A cysteine sits in a loop at the chosen site on bacterial peptide deformylase, among glycines, glutamates and several hydrophobic side chains. In this enzyme family, it helps hold the metal used to remove the formyl group from newly made proteins.

Target sequence: MPILPIRTIGDPVLSHRAREVETIDARLDQLIEDMIVTMHEAPGVGLAAPQVGVDLRLFVWDIGDGPDVAINPEIVERTGTWRYEEGCLSVPGYFWPIERPRTVLLRYVTRDGEVAELEGSDLLGRVFQHETDHLDGVLLIERLDEEERREAKQRIARERWLGN

The starting binder was a nanobody (VHH): EVQLVESGGGLVQPGGSLTLSCAASGSLSIFFMVAWYRQAPGKKRELVAEIFIAGRTKYMDSVKGRFTISRDNAKNSVYLQMNSLRAEDTAVYYCAASAGFGGGHEYTHWGQGTLVTVSS

The predicted pose of the binder on its target:
Amino acid sequence: MPILPIRTIGDPVLSHRAREVETIDARLDQLIEDMIVTMHEAPGVGLAAPQVGVDLRLFVWDIGDGPDVAINPEIVERTGTWRYEEGCLSVPGYFWPIERPRTVLLRYVTRDGEVAELEGSDLLGRVFQHETDHLDGVLLIERLDEEERREAKQRIARERWLGN
Amino acid sequence: EVQLVESGGGLVQPGGSLTLSCAASGSLSIFFMVAWYRQAPGKKRELVAEIFIAGRTKYMDSVKGRFTISRDNAKNSVYLQMNSLRAEDTAVYYCAASAGFGGGHEYTHWGQGTLVTVSS
């Protein structure tokens, strides 16, 4: 089981803009470690704090190079396009091909308090965009076109009702 | 279209070892999860081992300590090292991969399989 419970679609924490992190202290460090363990156990390659019920602007990621964290992240550049199938731990059992920029430049604060920038392409760029959306209260279904989004919301609502 | 091709199957004595390989025809790094499944005659296909892009592994209970899954993204290959083989390990072994990321474990790409026979 994940150490922290993962929140799913319908939970208000997933639909609001998360608050800026103001202090990097031992409590935040513990949250970061708990999120990393939760992400690895789920399994996932990214996890945003709202997905574990915490209304803060941070996410963790690990695409095979070891875990890392972005505090108060912002995507400051976007180039290219890439259509790639996405799912989300907060919308379990569903995947959609979604077109997003292929490459992004992420500006963020490290857990040591330093400002950093990191270019992410392909999977890494996708993770940066997906997790940053969570901090803005945006689930991947909001990235579908209008008709597909409406159908997805209806399907999810019906299937969760029937499956519960 | 990325294809998966298994190799390394064969006949081996109980207690022996065998290494299975799964080669991807394209970049393995697009696959969030890669796994080995097996299916013995008349039995359901079962998950043997899986490895996530972040390196975490999971094993079915009966193979823990005997089998090791690994992936080499630079070589676009996944491996299953099988040690201390037993007769019940006899099966067709399949490589599987998931091309999307996020909370599902649906495998969308499958190889044709390689036969492993453990017999005296």

Structures were predicted, and changes in binding were judged by computation, with nothing measured at the bench. Residues are numbered sequentially along each chain, without an antibody numbering scheme.

## Mutant 1: position 54

The first swap was alanine 54 to arginine, in the binder's CDR2. The starting design had no reliable placement on the target, so Ala54 had no assignable contacts. The variant's predicted affinity, set against the start, came out behind. It also lacked a reliable placement, leaving the drop unexplained, and was discarded.

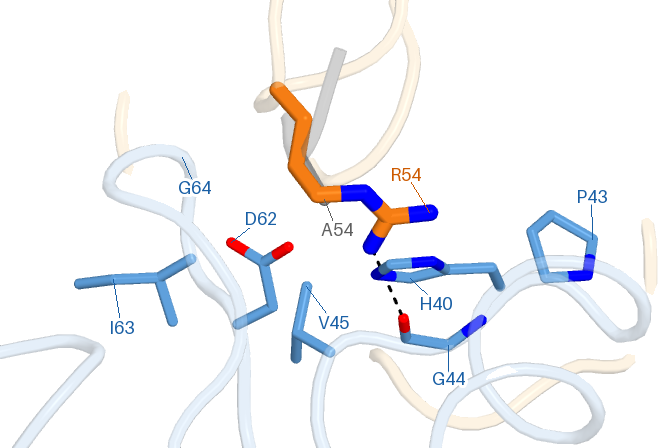
Alanine 54 to arginine, with the old side chain gray, the new one orange and target residues, including His40, Gly44 and Asp62, blue. Only one of the repeated predictions is pictured each time, with dashes for its possible hydrogen bonds; some don't hold up in repeat predictions, and the text doesn't count them.

## Mutant 2: position 54 again

The same starting residue was changed another way, alanine 54 to asparagine. This change seemed to do little or nothing for predicted binding. The small polar amide did not settle the binder on the target, and the start remained the current lead.

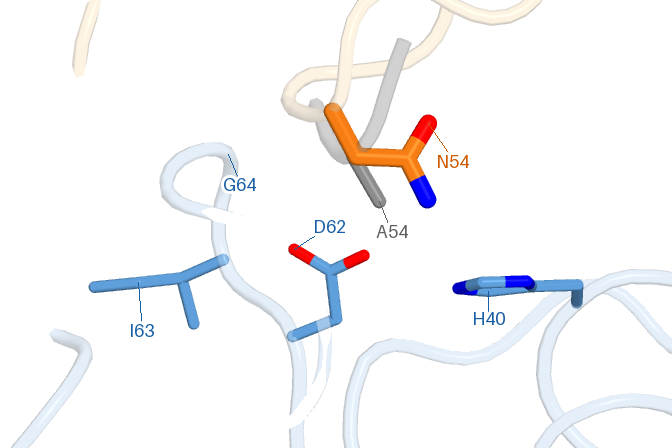
Alanine 54 to asparagine, with target His40, Asp62, Ile63 and Gly64.

## Mutant 3: position 102

In CDR3, glycine 102 to alanine added a methyl group at a position with no established partners. When it was applied, modelled binding stayed about flat. The binding geometry was still uncertain, and the swap was not kept.

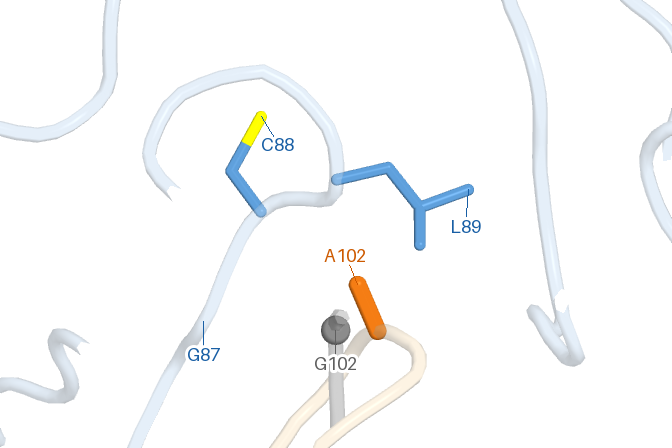
Glycine 102 to alanine, with target Gly87, Cys88 and Leu89.

## Mutant 4: position 101

Phenylalanine 101 to tyrosine put a hydroxyl on a CDR3 ring whose contacts were unknown. In computed affinity, the variant came out roughly even with the current lead. No dependable complex emerged, and Phe101 stayed.

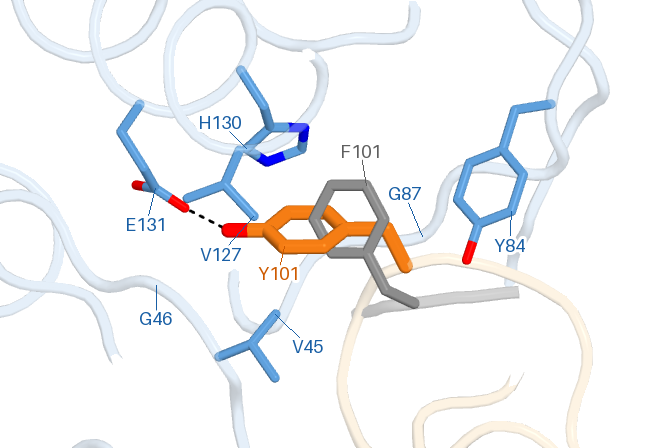
Phenylalanine 101 to tyrosine, with target residues including Val45, Tyr84 and His130.

## Mutant 5: position 104

Glycine 104 to leucine added a branched hydrophobic side chain to CDR3, again with no earlier contacts to go on. The change seemed to make no real difference to expected binding. The nanobody still had no settled position, and the leucine was dropped.

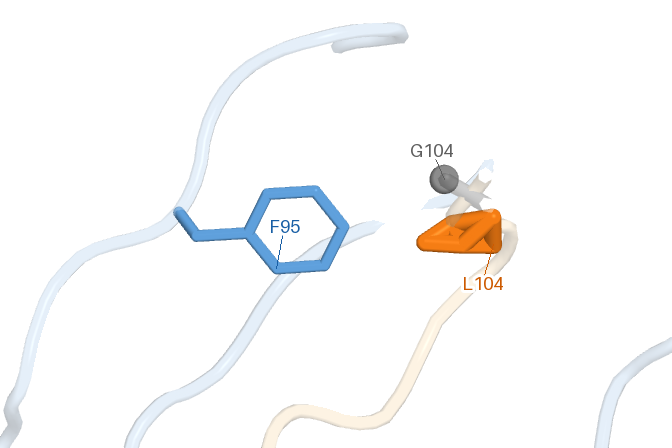
Glycine 104 to leucine, with target Phe95.

## Mutant 6: position 56

Arginine 56 to leucine removed a positive charge from CDR2, where the arginine had no defined partner. With this swap applied, predicted binding stayed about level. Losing the charge was apparently not enough to place the binder, so the starting design remained the current lead.

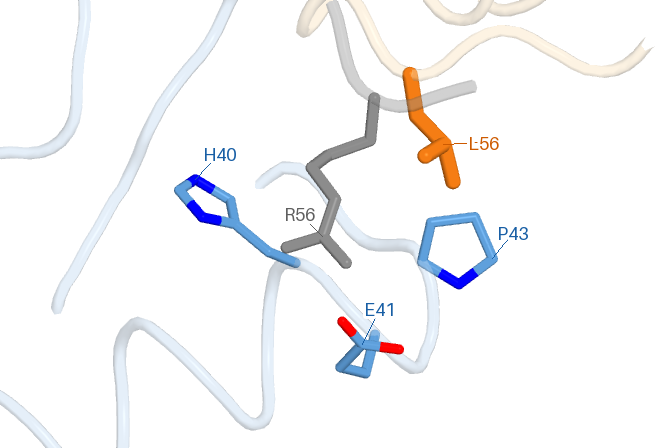
Arginine 56 to leucine, with target His40, Glu41 and Pro43.

## Mutant 7: positions 32, 54, 56 and 102

Four swaps spanned the three CDRs: phenylalanine 32 to leucine, alanine 54 to asparagine, arginine 56 to isoleucine and glycine 102 to histidine. None of the old residues had trustworthy contacts. The variant's predicted affinity came out ahead, and it became the current lead.

The binder now had a defined placement. Its Leu32 lay against target Val45 and Leu123, and Ile56 against target His40, while Asn54 only grazed target His40, Gly44, Asp62 and Gly64. His102 bridged two target loops, meeting Gly44, Val45 and Gly46 on one and Cys88 and Leu89 on the other. That bridge and the hydrophobic contacts may have anchored the complex, but no single swap could be credited. Asn54 alone had earlier been neutral.

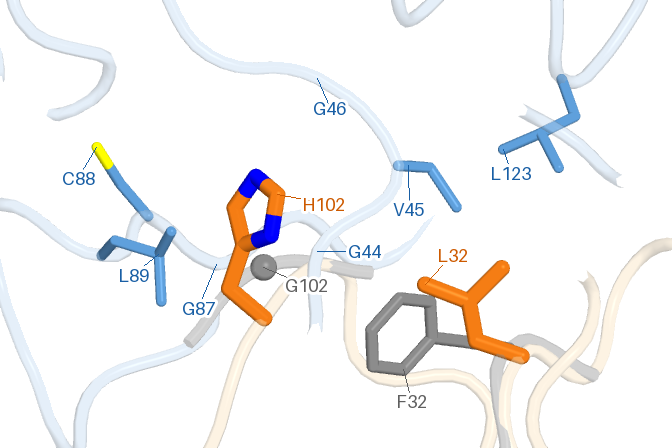
Glycine 102 to histidine and phenylalanine 32 to leucine, with target residues including Val45, Cys88, Leu89 and Leu123.

## Mutant 8: positions 29, 30, 100 and 101

This mutant combined serine 29 to aspartate, isoleucine 30 to arginine, glycine 100 to phenylalanine and phenylalanine 101 to arginine. Ser29 had brushed target Leu123, Gly100 had brushed target Phe95, and Ile30 had made a backbone hydrogen bond to target Tyr84. Phe101 had occupied a target pocket formed by Val45, Tyr84, Glu86, Gly87, Leu123, Arg126, Val127 and His130.

The changes seemed to hurt predicted binding badly and were rejected. The defined placement was lost. Forcing a positive charge into a partly hydrophobic pocket beside target Arg126 was a plausible cause, though the other swaps could have contributed.

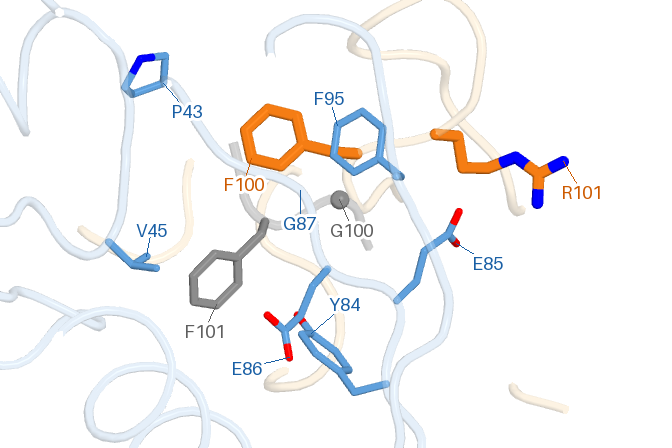
Phenylalanine 101 to arginine and glycine 100 to phenylalanine, overlaid on the earlier design's pose, with target residues including Val45, Tyr84 and Phe95.

## Mutant 9: position 101

Phenylalanine 101 to leucine exchanged the ring in that same pocket for a smaller aliphatic group. When it was applied, predicted binding went up sharply, and this mutant became the current lead.

Leu101 nestled against target Val45, Glu86, Arg126 and His130, and its backbone hydrogen-bonded to that of Val45. Elsewhere, binder Ile30 gained contact with target Trp82, while binder Ala99 and Gly100 engaged target Tyr84 through packing and a backbone hydrogen bond, respectively. Contacts from Ile56 to target His40 and from His102 to target Gly46 were lost. Leucine touched fewer residues than phenylalanine had, but probably let the whole loop seat better while keeping the pocket contact hydrophobic.

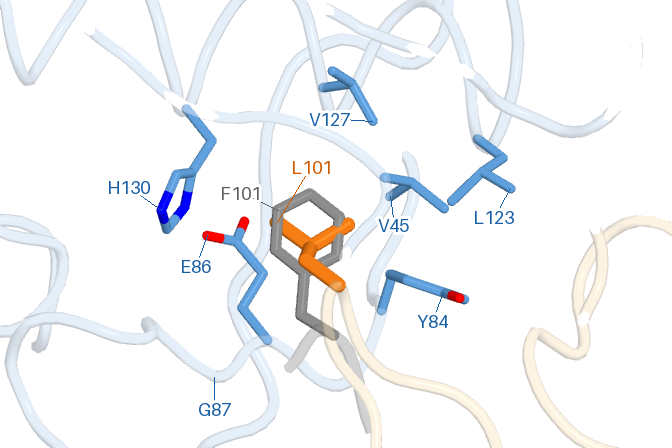
Phenylalanine 101 to leucine, with target residues including Val45, Glu86 and His130.

## Mutant 10: positions 30, 101, 103 and 105

The swaps were isoleucine 30 to leucine, leucine 101 to glutamine, glycine 103 to arginine and histidine 105 to valine. Ile30 had engaged target Trp82 and Tyr84, and Leu101 had held the pocket. Gly103 had shared a backbone hydrogen bond with target Pro43, and His105 had rested on target Glu85 and Phe95.

The variant's modelled affinity came out far behind the current lead, and it was set aside. It could not be placed reliably. A polar amide in the pocket or crowding at position 103 might have been responsible, but neither was tested alone.

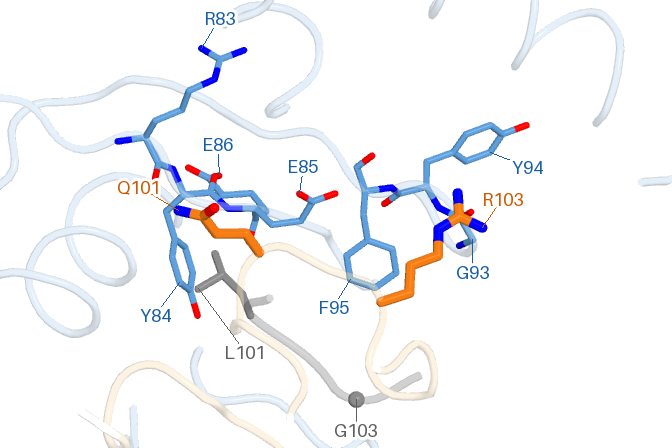
Leucine 101 to glutamine and glycine 103 to arginine, overlaid on the earlier design's pose, with target residues including Tyr84, Glu85 and Phe95.

## Mutant 11: position 52

Phenylalanine 52 to tyrosine altered a CDR2 ring that had lain across target Pro43, Gly44 and Val45. The change seemed to hurt computed binding, so Phe52 was retained.

Tyr52 kept only the Pro43 contact. Binder Leu32 lost target Val45 and Leu123, and Gly100 lost a backbone hydrogen bond with target Glu85, although His105 gained a hydrogen bond to that glutamate. The hydroxyl probably fitted poorly against this largely nonpolar loop and shifted the neighboring CDRs.

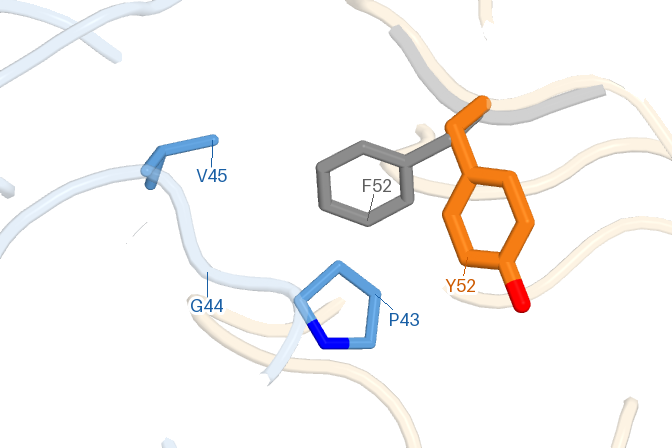
Phenylalanine 52 to tyrosine, with target Pro43, Gly44 and Val45.

## Mutant 12: position 105

Histidine 105 to leucine replaced the CDR3 residue lying against target Glu85 and Phe95. Once it was applied, expected binding went down steeply, and the swap was rejected. Leu105 still reached Phe95 but no longer met Glu85. Histidine's polar ring can suit both an aromatic and an acidic neighbor, whereas leucine presumably satisfied only the aromatic one.

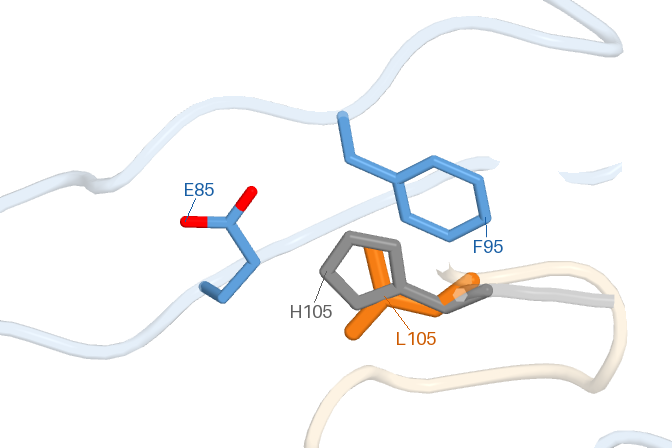
Histidine 105 to leucine, with target Glu85 and Phe95.

## Mutant 13: positions 33 and 98

Methionine 33 to lysine in CDR1 was paired with serine 98 to alanine in CDR3. Neither old residue had touched the target consistently. The variant's predicted affinity came out ahead, and both swaps were carried into the current lead.

The new residues made no consistent target contact either. However, binder Asn54 gained hydrogen bonds to the backbones of target Gly44 and Asp62, and Ile53 reached target Leu123. In exchange, Leu32 lost target Leu123, Phe52 lost target Gly44, and Gly100 lost its backbone bond with target Glu85. The benefit was probably indirect, through loop shape, and could not be assigned to either swap.

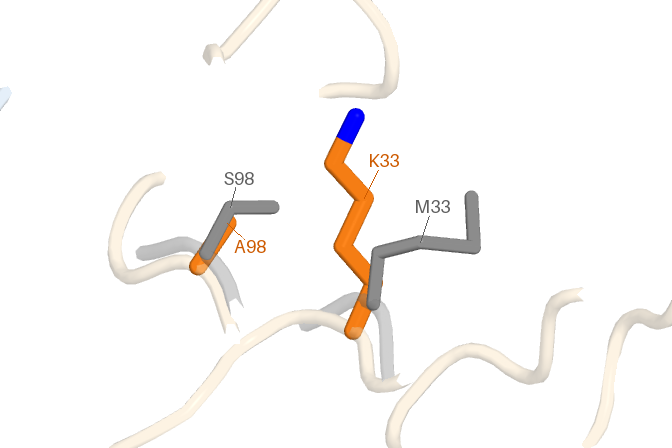
Methionine 33 to lysine and serine 98 to alanine, with no target residue near enough to draw.

## Mutant 14: positions 99 and 100

Alanine 99 to glutamine and glycine 100 to isoleucine enlarged two residues that had engaged target Tyr84, the first by packing and the second by a backbone hydrogen bond. The pair seemed to hurt modelled binding greatly and was dropped.

Gln99 still touched Tyr84, but Ile100 lay on target Glu85 and Phe95 instead. Binder Leu101 left target Val45, met Tyr84 and formed backbone bonds with Glu85 and Gly87. His102 lost its hydrogen bond to the backbone of target Cys88. The added bulk likely pushed CDR3 into a less favorable position.

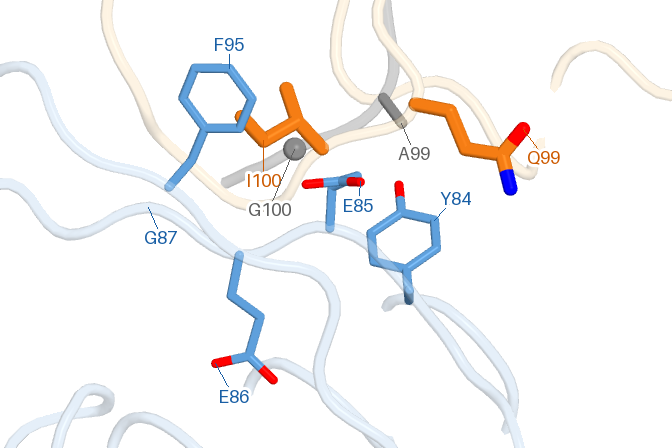
Glycine 100 to isoleucine and alanine 99 to glutamine, with target residues including Tyr84, Glu85 and Phe95.

## Mutant 15: positions 54, 101, 102 and 105

This mutant carried asparagine 54 to arginine, leucine 101 to histidine, histidine 102 to leucine and histidine 105 to methionine. Besides packing, each old residue had hydrogen-bonded to the target: Asn54 to Gly44 and Asp62, Leu101 to Val45, His102 to Cys88, and His105 to Glu85 and Gly87.

With all four applied, predicted binding fell a long way, and the current lead stood. No credible binding geometry remained. Replacing three hydrogen-bonding side chains while making the pocket residue polar probably removed too many anchors, though their separate effects were unknown.

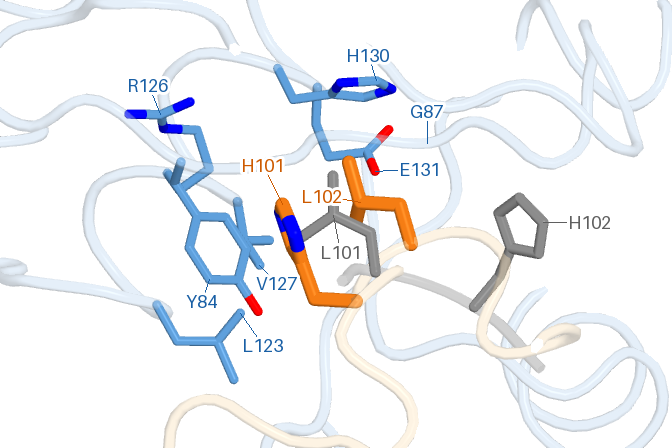
Histidine 102 to leucine and leucine 101 to histidine, with target residues including Tyr84, Arg126 and His130.

## Mutant 16: position 104

Glycine 104 to isoleucine added bulk where the binder had only skimmed target Phe95. The variant's computed affinity came out far behind the current lead, and Gly104 was kept.

Ile104 made no closer contact with Phe95. As in mutant 14, binder Leu101 traded target Val45 for backbone bonds with Glu85 and Gly87, and His102 lost its bond to target Cys88. Glycine may have allowed a loop shape that isoleucine could not adopt. Leucine here had been neutral in mutant 5, perhaps because there was then no settled interface to disturb.

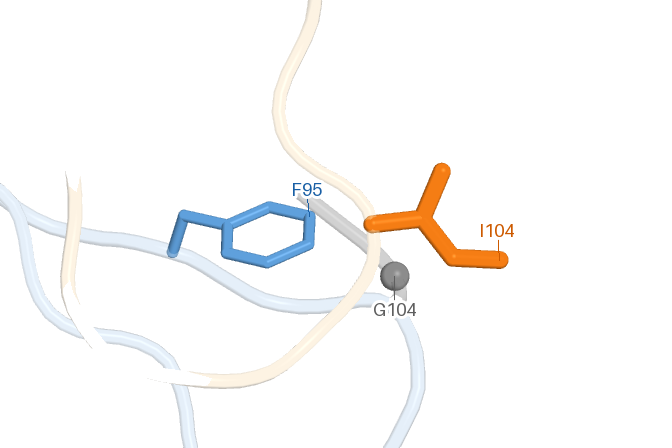
Glycine 104 to isoleucine, with target Phe95.

## The overall lead

Mutant 13 was the best design, with a confidently modelled interface and predicted binding far above the start. It carried seven new residues: Leu32, Lys33, Asn54, Ile56, Ala98, Leu101 and His102.

Final sequence: EVQLVESGGGLVQPGGSLTLSCAASGSLSIFLKVAWYRQAPGKKRELVAEIFINGITKYMDSVKGRFTISRDNAKNSVYLQMNSLRAEDTAVYYCAAAAGLHGGHEYTHWGQGTLVTVSS

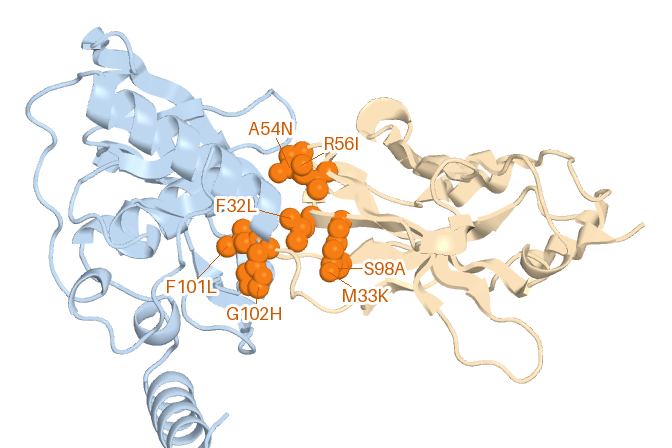
The final complex, with the target pale blue, the binder pale orange and side chains that differ from the start as orange spheres.

## What this target wanted

The predictions favored an interface centered on CDR3. Position 101 did best with a medium-sized aliphatic side chain, leucine, against target Val45, Glu86 and His130, with its backbone bonded to Val45. Polar rings suited the positions nearby: His102 at target Cys88 and Leu89, and His105 between target Glu85 and Phe95. Single swaps supported Leu101 and His105, whereas His102 was introduced only in combination. Small residues at 99, 100, 103 and 104 appeared to keep the loop seated.

Around this core, the models favored hydrophobic side chains, with Ile30 on target Trp82, Leu32 on target Val45, Phe52 on target Pro43, Ile53 on target Ile63 and Leu123, and Ile56 back on target His40. A small amide at 54 bonded to the target backbone, and Lys33 with Ala98 seemed to help indirectly.

The predictions argued against a hydroxyl on the ring at 52, leucine at 105 and added bulk at 104 or the 99–100 pair. Charged or strongly polar residues at 101 also fared poorly, though only alongside other swaps. Variants that drew Leu101 away from target Val45 were predicted to bind much more weakly, even when they gained hydrogen bonds elsewhere.